Engineer: The target is molybdopterin-guanine dinucleotide biosynthesis protein A, from the Terrabacteria group: MKNIEAVVLAAGYSSRAGAFKPGLDLGGKTVIERCLEGMLPLCDRVIVVGGYQIERLYQILAQYPSVEIVLNRRYVEGMFSSVKVGMSQAKAERILFTPGDHPLISQEVCRSLLRVDGDIVIPTFNGRKGHPVLLTRQIAQEILLENDDSNLRDYIQKKGYQTLAVTDEGILIDLDTKEDYQRIVERVRLTRGRG

The starting binder is a nanobody, numbered sequentially along its chain: QVQLQESGGGLVQAGGSLRLSCAASGTIFRIIAAGWYRQAPGKERELVAGIDSDGLSNYADSVKGRFTISRDNAKNTVYLQMNSLKPEDTAVYYCAVVSYGIGESGSLTSYWGQGTQVTVSS

The predicted pose of the binder on its target:
């Protein structure tokens, strides 16, 4: 038992991407599969919070036995409701947290985060904060107890956090627009070599 | 709907004890996490103690060793045992419960009590 889990958010629809974003192809795997790649080998379990078109997540992720999909029925109320659903399922002492639209999370960044002893650890690249964020189980409990009208950013700012400088800009890269998608597709082809 | 009924507050001398209770209405919901917050005049609300479904408890540094959170799942009740009370513990104490509502599988909701006053005189 590694005592490490991941919480990944995939419940919302992104109109700017024009499609079911977690299911978009990135070099032979979907966006959500690419997001999970670096975390799967390190975690006892990966909790994916679904909502909009959750059936497609089941179809995509059925092949990964350590992935557990949970439904957030209140996904239209905003990201914090999905954060709480994910944190309610986590049982490990160390939790890697990310929105599922970050397809370039490397295993090495995740390992580096896991070496830091802190309640909340956020990776940075050139001073900019990225994902995944490392949390303790006690922090997950506190997030669950936050007012439903709050948000994760304000909680983290109030609570305080440590940073870990990394050399991998992938921690900053999310898929929000069609232009983002085209750039990320090309980057995946150049770095992973398989299409 | 889940409603919270808080009790056990009041006036107590420094060094004394109080036990706060928070009873959730409805006999068929599960408490996933529960906690006690407090707010003193002129200060922000702070989490004092929390407990999850596995019984893992967490405490603010200012109350460690003096306060104990517990839960009775059969009664849907959360308790805060407050020992060795100090004047600086004076505040309104709020119960918070995170649970599934009746008839809404998969929906997690936070519920809050109206608060109970705790006053510790020197």
């Amino acid at each position: 038992m590694k005592n490490i889990e991941a919480v990944v958010l995939a419940a919302g629809y992104s109109s700017r991407a024009g499609a079911f974003k977690p299911g978009l192809d990135l070099g032979g795997k979907t966006v959500i599969e690419r997001c999970l790649e670096g975390m799967l080998p390190l975690c006892d379990r990966v909790i994916v919070v679904g909502g909009y078109q959750i059936e497609r997540l089941y179809q995509i992720l059925a092949q990964y036995p350590s992935v557990e999909i949970v439904l957030n029925r209140r996904y239209v109320e905003g990201m914090f409701s999905s954060v709480k659903v994910g944190m309610s399922q986590a049982k490990a002492e160390r939790i890697l947290f990310t929105p599922g639209d970050h397809p370039l999370i490397s295993q090495e960044v995740c390992r580096s985060l896991l070496r830091v002893d802190g309640d909340i650890v956020i990776p940075t690249f050139n001073g900019r904060k990225g994902h995944p964020v490392l949390l303790t189980r006690q922090i997950a409990q506190e997030i669950l107890l936050e007012n439903d009208d709050s948000n994760l950013r304000d909680y983290i700012q109030k609570k305080g956090y440590q940073t870990l400088a990394v050399t991998d800009e992938g921690i900053l890269i999310d898929l929000d627009t069609k232009e983002d998608y085209q750039r990320i597709v090309e980057r995946v082809r150049l770095t992973r070599g398989r299409g | 709907q889940v409603q919270l009924q808080e009790s056990g507050g009041g006036l107590v001398q420094a060094g004394g004890s109080l036990r706060l209770s928070c009873a959730a209405s409805g006999t068929i919901f599960r408490i996933i996490a529960a906690g006690w917050y407090r707010q003193a005049p002129g200060k922000e609300r702070e989490l004092v103690a929390g407990i999850d479904s596995d019984g893992l408890s967490n405490y603010a540094d200012s109350v460690k060793g003096r306060f104990t959170i517990s839960r009775d799942n059969a009664k849907n009740t959360v308790y805060l045992q407050m020992n060795s009370l100090k004047p600086e513990d004076t505040a309104v104490y709020y119960c918070a419960v995170v649970s599934y509502g009746i008839g809404e599988s998969g929906s997690l909701t936070s519920y809050w009590g109206q608060g109970t006053q705790v006053t510790v005189s020197s």

What is the site like?

Analyst: The target's helices offer the hydrophobic Leu144 and Leu145, a polar stretch from Arg137 to Glu142, and a patch of Lys84, Val85, Ser88 and Gln89. A loop adds the positive Arg73 and Arg74. All three binder CDRs take part, along with framework residues Tyr37 and Leu47.

Every structure and outcome here is computed, with no experimental confirmation. The starting binder is the reference until a variant is predicted to beat it and takes its place.

Engineer: Take S57D/T109N/S110R. In CDR2, Ser57 grazes target Gln138. In CDR3, Thr109 hydrogen-bonds to target Arg74, and Ser110 to target Lys84 and Asp148. Good or bad for predicted binding?

Analyst: Bad, and no reliable pose emerges. Arginine may be too long and too positive beside target Lys84, though the three mutations cannot be separated.

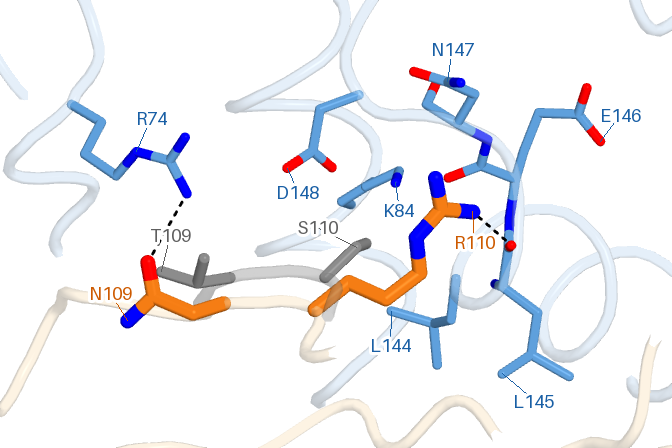
S110R and T109N near target Arg74, Lys84 and Asp148, with old side chains gray, new ones orange and target residues blue. Dashes in these pictures mark polar contacts in a single prediction; a bond that most other predictions lack is treated as absent in the text.

Engineer: In I51L/S57A/Y100H, all three original residues make only light contact: Ile51 in CDR2 with target Gln141, Ser57 with target Gln138, and Tyr100 in CDR3 with target Ser88 and Gln89. Does this reduce predicted affinity?

Analyst: Yes, sharply, and the binder's placement becomes uncertain. Such faint contacts don't explain the loss; these residues may help shape their loops.

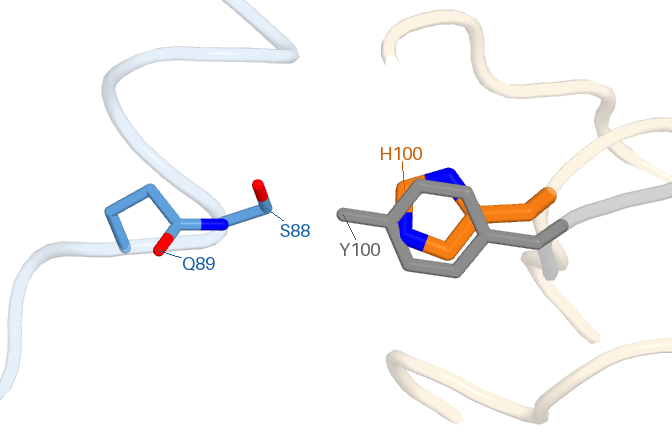
Y100H beside target Ser88 and Gln89.

Engineer: Consider G50R/L56P/V98T. In CDR2, Gly50 brushes target Gln141 and Leu145, while Leu56 rests on target Arg137 and hydrogen-bonds through its backbone to Gln141. Val98 in CDR3 lies against both target leucines. Is the modelled complex favoured or disfavoured?

Analyst: Strongly disfavoured, with no settled pose. Arginine adds bulk, proline constrains the backbone, and threonine brings a hydroxyl to a hydrophobic contact. Any could contribute.

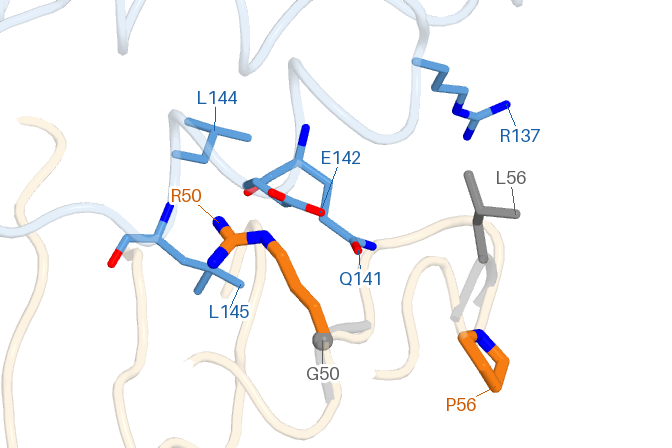
G50R and L56P laid onto the reference pose, near target Arg137, Gln141 and Leu145.

Engineer: S107W/T109Q/S110R lies wholly in CDR3. Ser107 and Thr109 touch target Arg74, and Ser110 bonds to target Lys84 and Asp148. Is this predicted to be a worse binder than the reference?

Analyst: Yes, much worse, and it has no dependable pose. Three larger side chains may crowd the loop. S110R is again a suspect, but again has company.

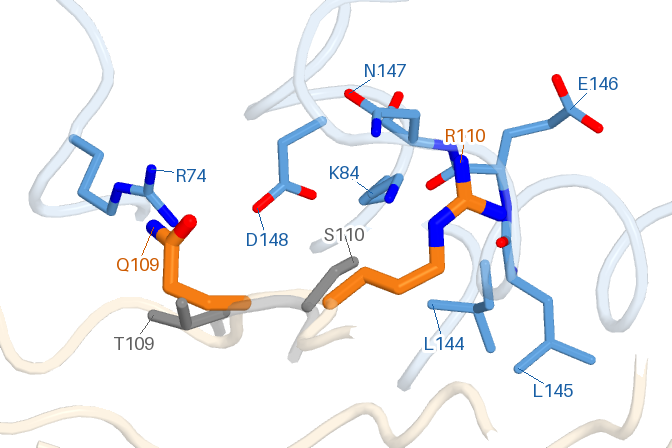
S110R and T109Q laid onto the reference pose, near target Arg74, Lys84 and Asp148.

Engineer: What happens to predicted affinity with G50R alone, at the glycine skimming target Gln141 and Leu145?

Analyst: It falls steeply, and no convincing complex forms. This mutation is enough to account for the earlier loss with G50R/L56P/V98T. The target probably sits too close here to admit a long, charged side chain.

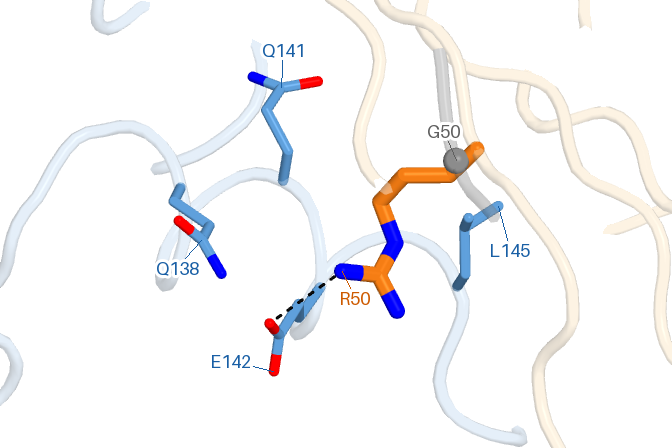
G50R beside target Gln138, Gln141, Glu142 and Leu145.

Engineer: In D54G/S107E, Asp54 in CDR2 starts with salt bridges to target Lys91 and Arg137, and Ser107 leans on target Arg74. Is predicted binding enhanced?

Analyst: Yes, enhanced, and this becomes the reference. Gly54 only grazes target Arg137, while Glu107 keeps the Arg74 contact. Binder Leu108 gains contact with target Ser88, and Ser110 loses its backbone bond to target Asp148. Glutamate may suit the nearby arginines, or glycine may ease the CDR2 turn. Either way, the lost salt bridges appear dispensable.

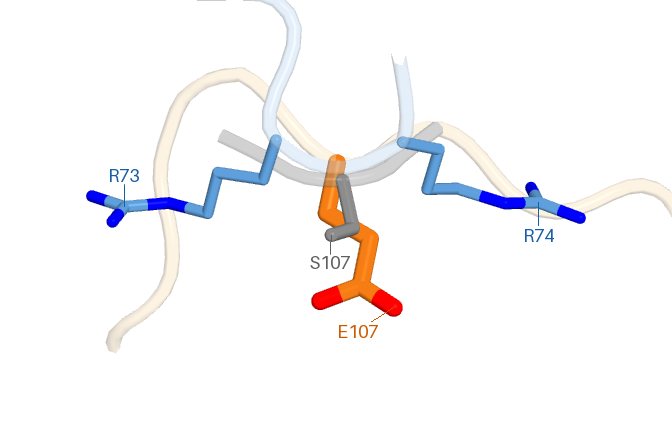
S107E beside target Arg73 and Arg74.

Engineer: Now A33P/T109Y. Ala33 in CDR1 sits against target Leu144 and Leu145, and Thr109 is now only lightly touching target Arg74. Good or bad for predicted binding?

Analyst: Very bad, with no trustworthy pose. Proline could distort the backbone facing the leucines, or tyrosine could crowd CDR3.

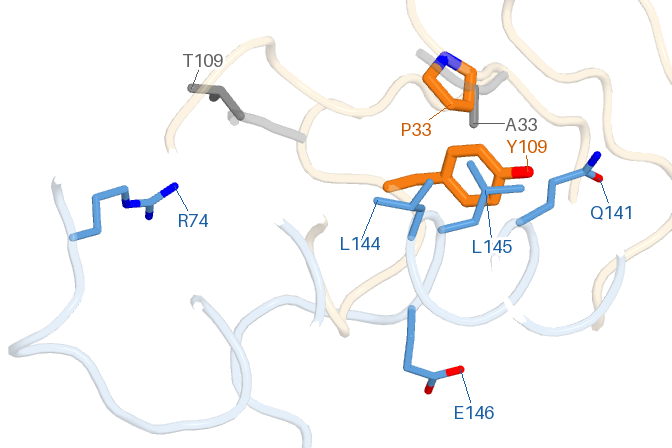
A33P and T109Y laid onto the reference pose, near target Arg74, Leu144 and Leu145.

Engineer: With V98N/Y100H, Val98 starts against the target's two leucines, and Tyr100 now hydrogen-bonds to target Ser88 and Gln89. Is affinity expected to drop?

Analyst: Yes, greatly, and the pose is unresolved. Asparagine is a poor chemical match for leucines, and histidine may not reach tyrosine's partners. Each position has now changed in two losing variants, though never alone.

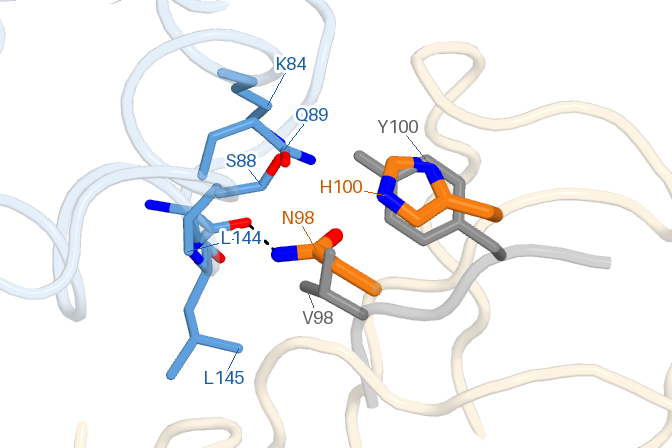
V98N and Y100H near target Ser88, Gln89, Leu144 and Leu145.

Engineer: A33W/G50M/D52Y changes Ala33 and Gly50, both beside target Leu145, and CDR2's Asp52, which forms a salt bridge with target Arg137 and touches Gln141. Do the predictions favour or disfavour the complex?

Analyst: They disfavour it heavily and give no firm pose. Three bulky side chains probably overfill a close-fitting surface, and the charge partner for target Arg137 disappears too.

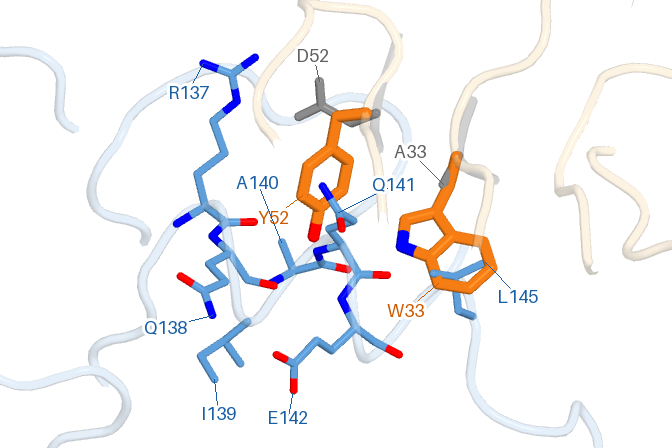
D52Y and A33W laid onto the reference pose, near target Arg137, Gln141 and Leu145.

Engineer: N58F is a single CDR2 mutation. Asn58 contacts target Gln138 and, in this reference, hydrogen-bonds to target Gln141. Does the modelled binder get worse?

Analyst: No, it is predicted to bind better and becomes the reference. Phe58 lies across target Gln138, Gln141 and Glu142, although binder Leu56 loses its backbone bond to Gln141. Glutamine and glutamate have hydrocarbon stems beneath their polar tips, and covering these with a ring plausibly outweighs the lost hydrogen bonds.

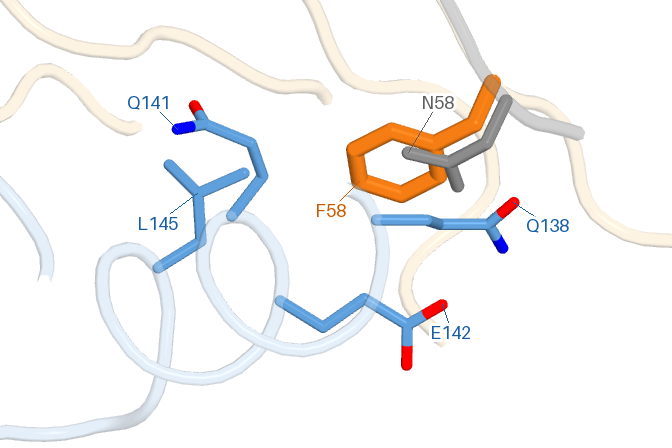
N58F beside target Gln138, Gln141 and Glu142.

Engineer: Take G35I/L56P/L108K. Gly35 in CDR1 grazes target Leu145, and Leu56 rests on target Arg137. Leu108 in CDR3 nestles against target Lys84, Val85 and Ser88, with a backbone bond to Arg74. What happens to predicted affinity?

Analyst: It falls a long way, leaving no reliable pose. Lysine would put a positive charge beside target Lys84, although isoleucine's bulk or proline's rigidity could matter as much.

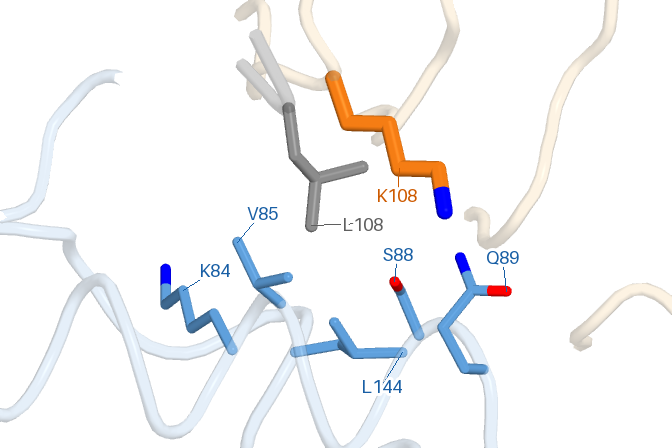
L108K laid onto the reference pose, near target Lys84, Val85 and Ser88.

Engineer: E104D/G106N alters two CDR3 residues, neither in steady contact with the target. Is modelled binding enhanced?

Analyst: No, diminished. Asp104 just brushes target Arg73, and Asn106 finds no lasting partner. The contacts offer little explanation, though the shorter acid or the loss of glycine might shift the loop.

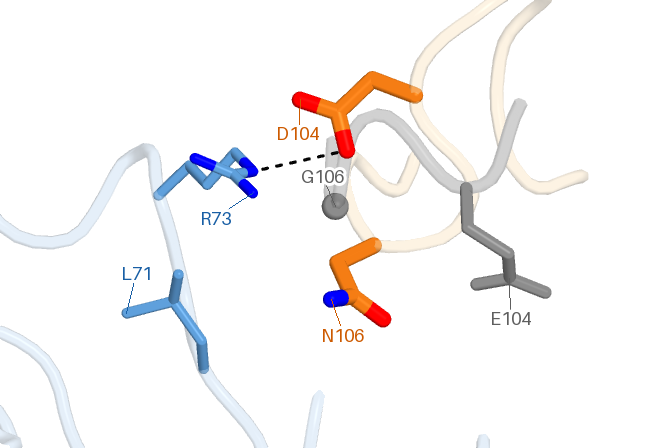
E104D and G106N near target Leu71 and Arg73.

Engineer: In A96T/L108A, Ala96 at the base of CDR3 skims target Leu145, and Leu108 covers target Lys84, Val85 and Ser88. Good or bad for predicted binding?

Analyst: Very bad, and the placement is uncertain. Alanine would leave much of that patch uncovered, which suggests leucine's size matters, but threonine may also crowd position 96.

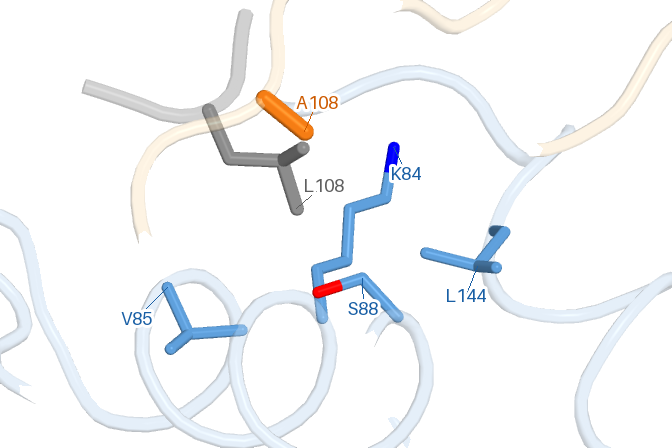
L108A beside target Lys84, Val85 and Ser88.

Engineer: For A34S/T109E, Ala34 in CDR1 has slight contact with target Leu145, as does Thr109 with target Arg74. Does this reduce predicted affinity?

Analyst: No, it stays about the same, so the reference stands. Ser34 keeps the slight contact, and Glu109 and Glu107 both form salt bridges with target Arg74. However, binder Ala33 loses target Leu144, and Leu108 loses its backbone bond to Arg74. The gains and losses may cancel.

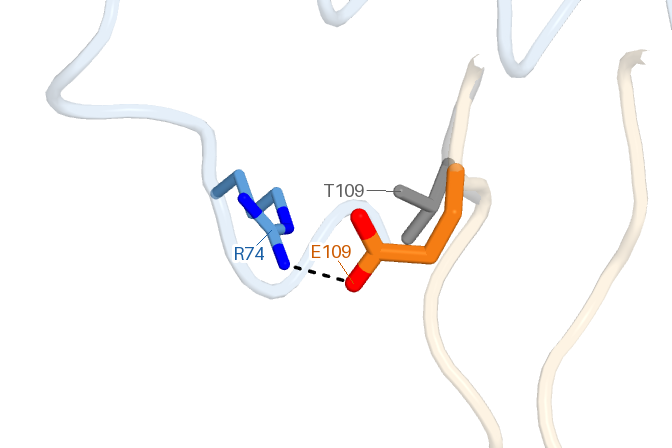
T109E beside target Arg74.

Engineer: Consider L56Q/S105D/L108N. Leu56 lies on target Arg137, the backbone of Ser105 in CDR3 bonds to target Arg73, and Leu108 holds the patch around target Val85. Is the predicted complex favoured or disfavoured?

Analyst: Strongly disfavoured, without a settled pose. Making two packing leucines polar is a likely cost, though aspartate's part is unknown. Every variant so far that replaces Leu108 has fared badly.

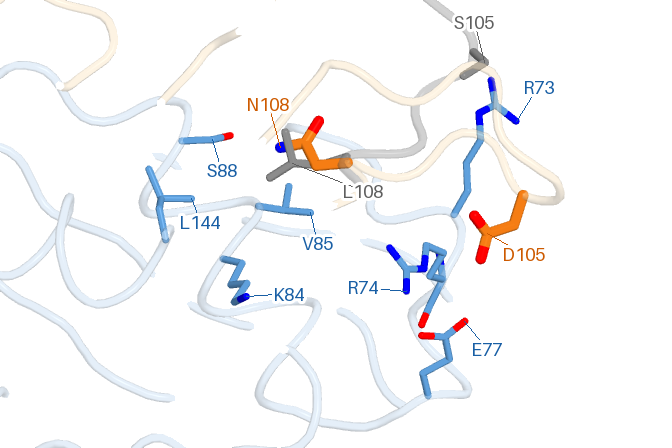
L108N and S105D laid onto the reference pose, near target Arg73, Lys84 and Val85.

Engineer: With I32V/A33V/L56F, Ile32 in CDR1 starts against target Ser88, Ala33 against the target's leucine pair, and Leu56 against target Arg137. Is this expected to bind worse than the reference?

Analyst: No, better, and it becomes the reference. Both valines keep their predecessors' contacts, and Phe56 spans target Arg137 and Gln138. Binder Val98 loses target Leu144, and Ser110 its bond to target Asp148. Valine may fill position 33 without the difficulties of proline or tryptophan, and a ring suits arginine's flat surface, but no single mutation can be credited.

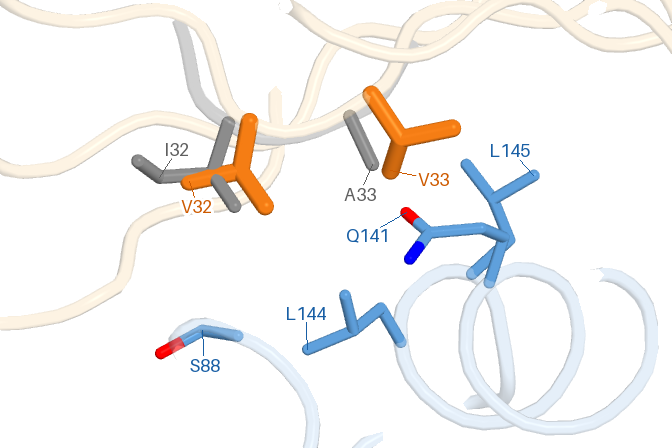
A33V and I32V near target Ser88, Leu144 and Leu145.

Engineer: D52S/V98P replaces the salt-bridge partner of target Arg137 and the valine against target Leu145. What happens to predicted affinity?

Analyst: It drops sharply, and no dependable pose remains. Serine cannot supply the charge, and proline may distort the base of CDR3. Either could be responsible.

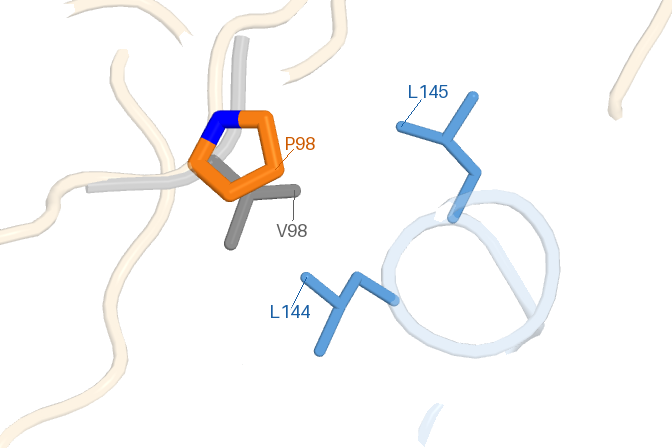
V98P beside target Leu144 and Leu145.

Engineer: G106N/T109E changes two CDR3 residues that have no steady target contact in the current reference. Is predicted binding enhanced?

Analyst: Yes, enhanced, and both carry forward. Asn106 touches target Val70 and hydrogen-bonds to the backbone of Leu71, while Glu109 has no steady partner. Binder Tyr100 and Glu107 gain bonds to the backbones of target Ser88 and Arg73, respectively, and Leu108 loses target Val85. The loop seems to settle differently. Both mutations appeared earlier in variants that brought no gain, so their value probably depends on their neighbours.

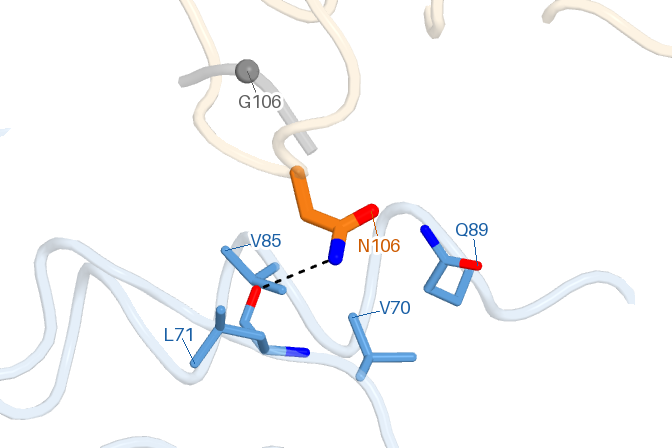
G106N near target Val70 and Leu71, with the previous binder laid onto the new pose.

Engineer: Which design is best overall?

Analyst: That last variant, carrying I32V/A33V/D54G/L56F/N58F/G106N/S107E/T109E. It has a confidently modelled interface and is predicted to bind far better than the start: QVQLQESGGGLVQAGGSLRLSCAASGTIFRIVVAGWYRQAPGKERELVAGIDSGGFSFYADSVKGRFTISRDNAKNTVYLQMNSLKPEDTAVYYCAVVSYGIGESNELESYWGQGTQVTVSS

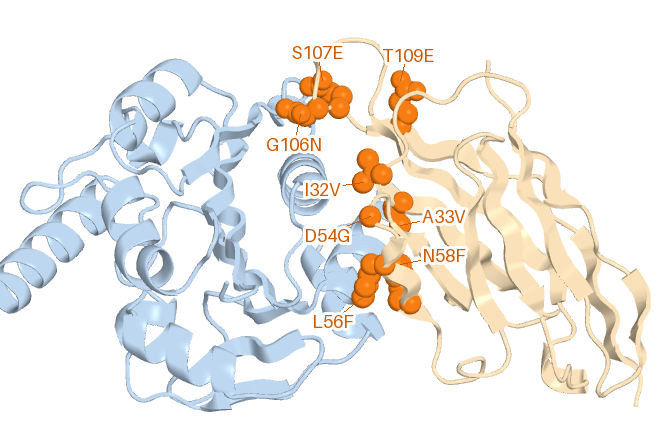
The whole final complex, with the target pale blue, the binder pale orange and side chains that differ from the start as orange spheres.

Engineer: What does this target want from a binder?

Analyst: The predictions favour compact hydrophobic residues, Val33 and Val98, against the target's leucine patch, supported by framework Tyr37, with glycine kept at position 50. Along the target helix from Arg137 to Glu142, they favour Asp52 for the salt bridge and aromatic rings at 56 and 58.

Around target Lys84, Ser88 and Gln89, they favour Val32 and Leu108 for packing and Tyr100 for hydrogen bonds. CDR3 meets the target's arginine loop with acids, Glu104 forming a salt bridge to Arg73 and Glu107 lying against both arginines, while Asn106 reaches the adjoining strand.

They weigh against bulk at 50, very large residues at 33, prolines at 33, 56 or 98, polar replacements for Val98 or Leu108, and positive charge near target Lys84. Only the gain from N58F and the loss from G50R are isolated; the rest is inferred from combined mutations and modelled contacts.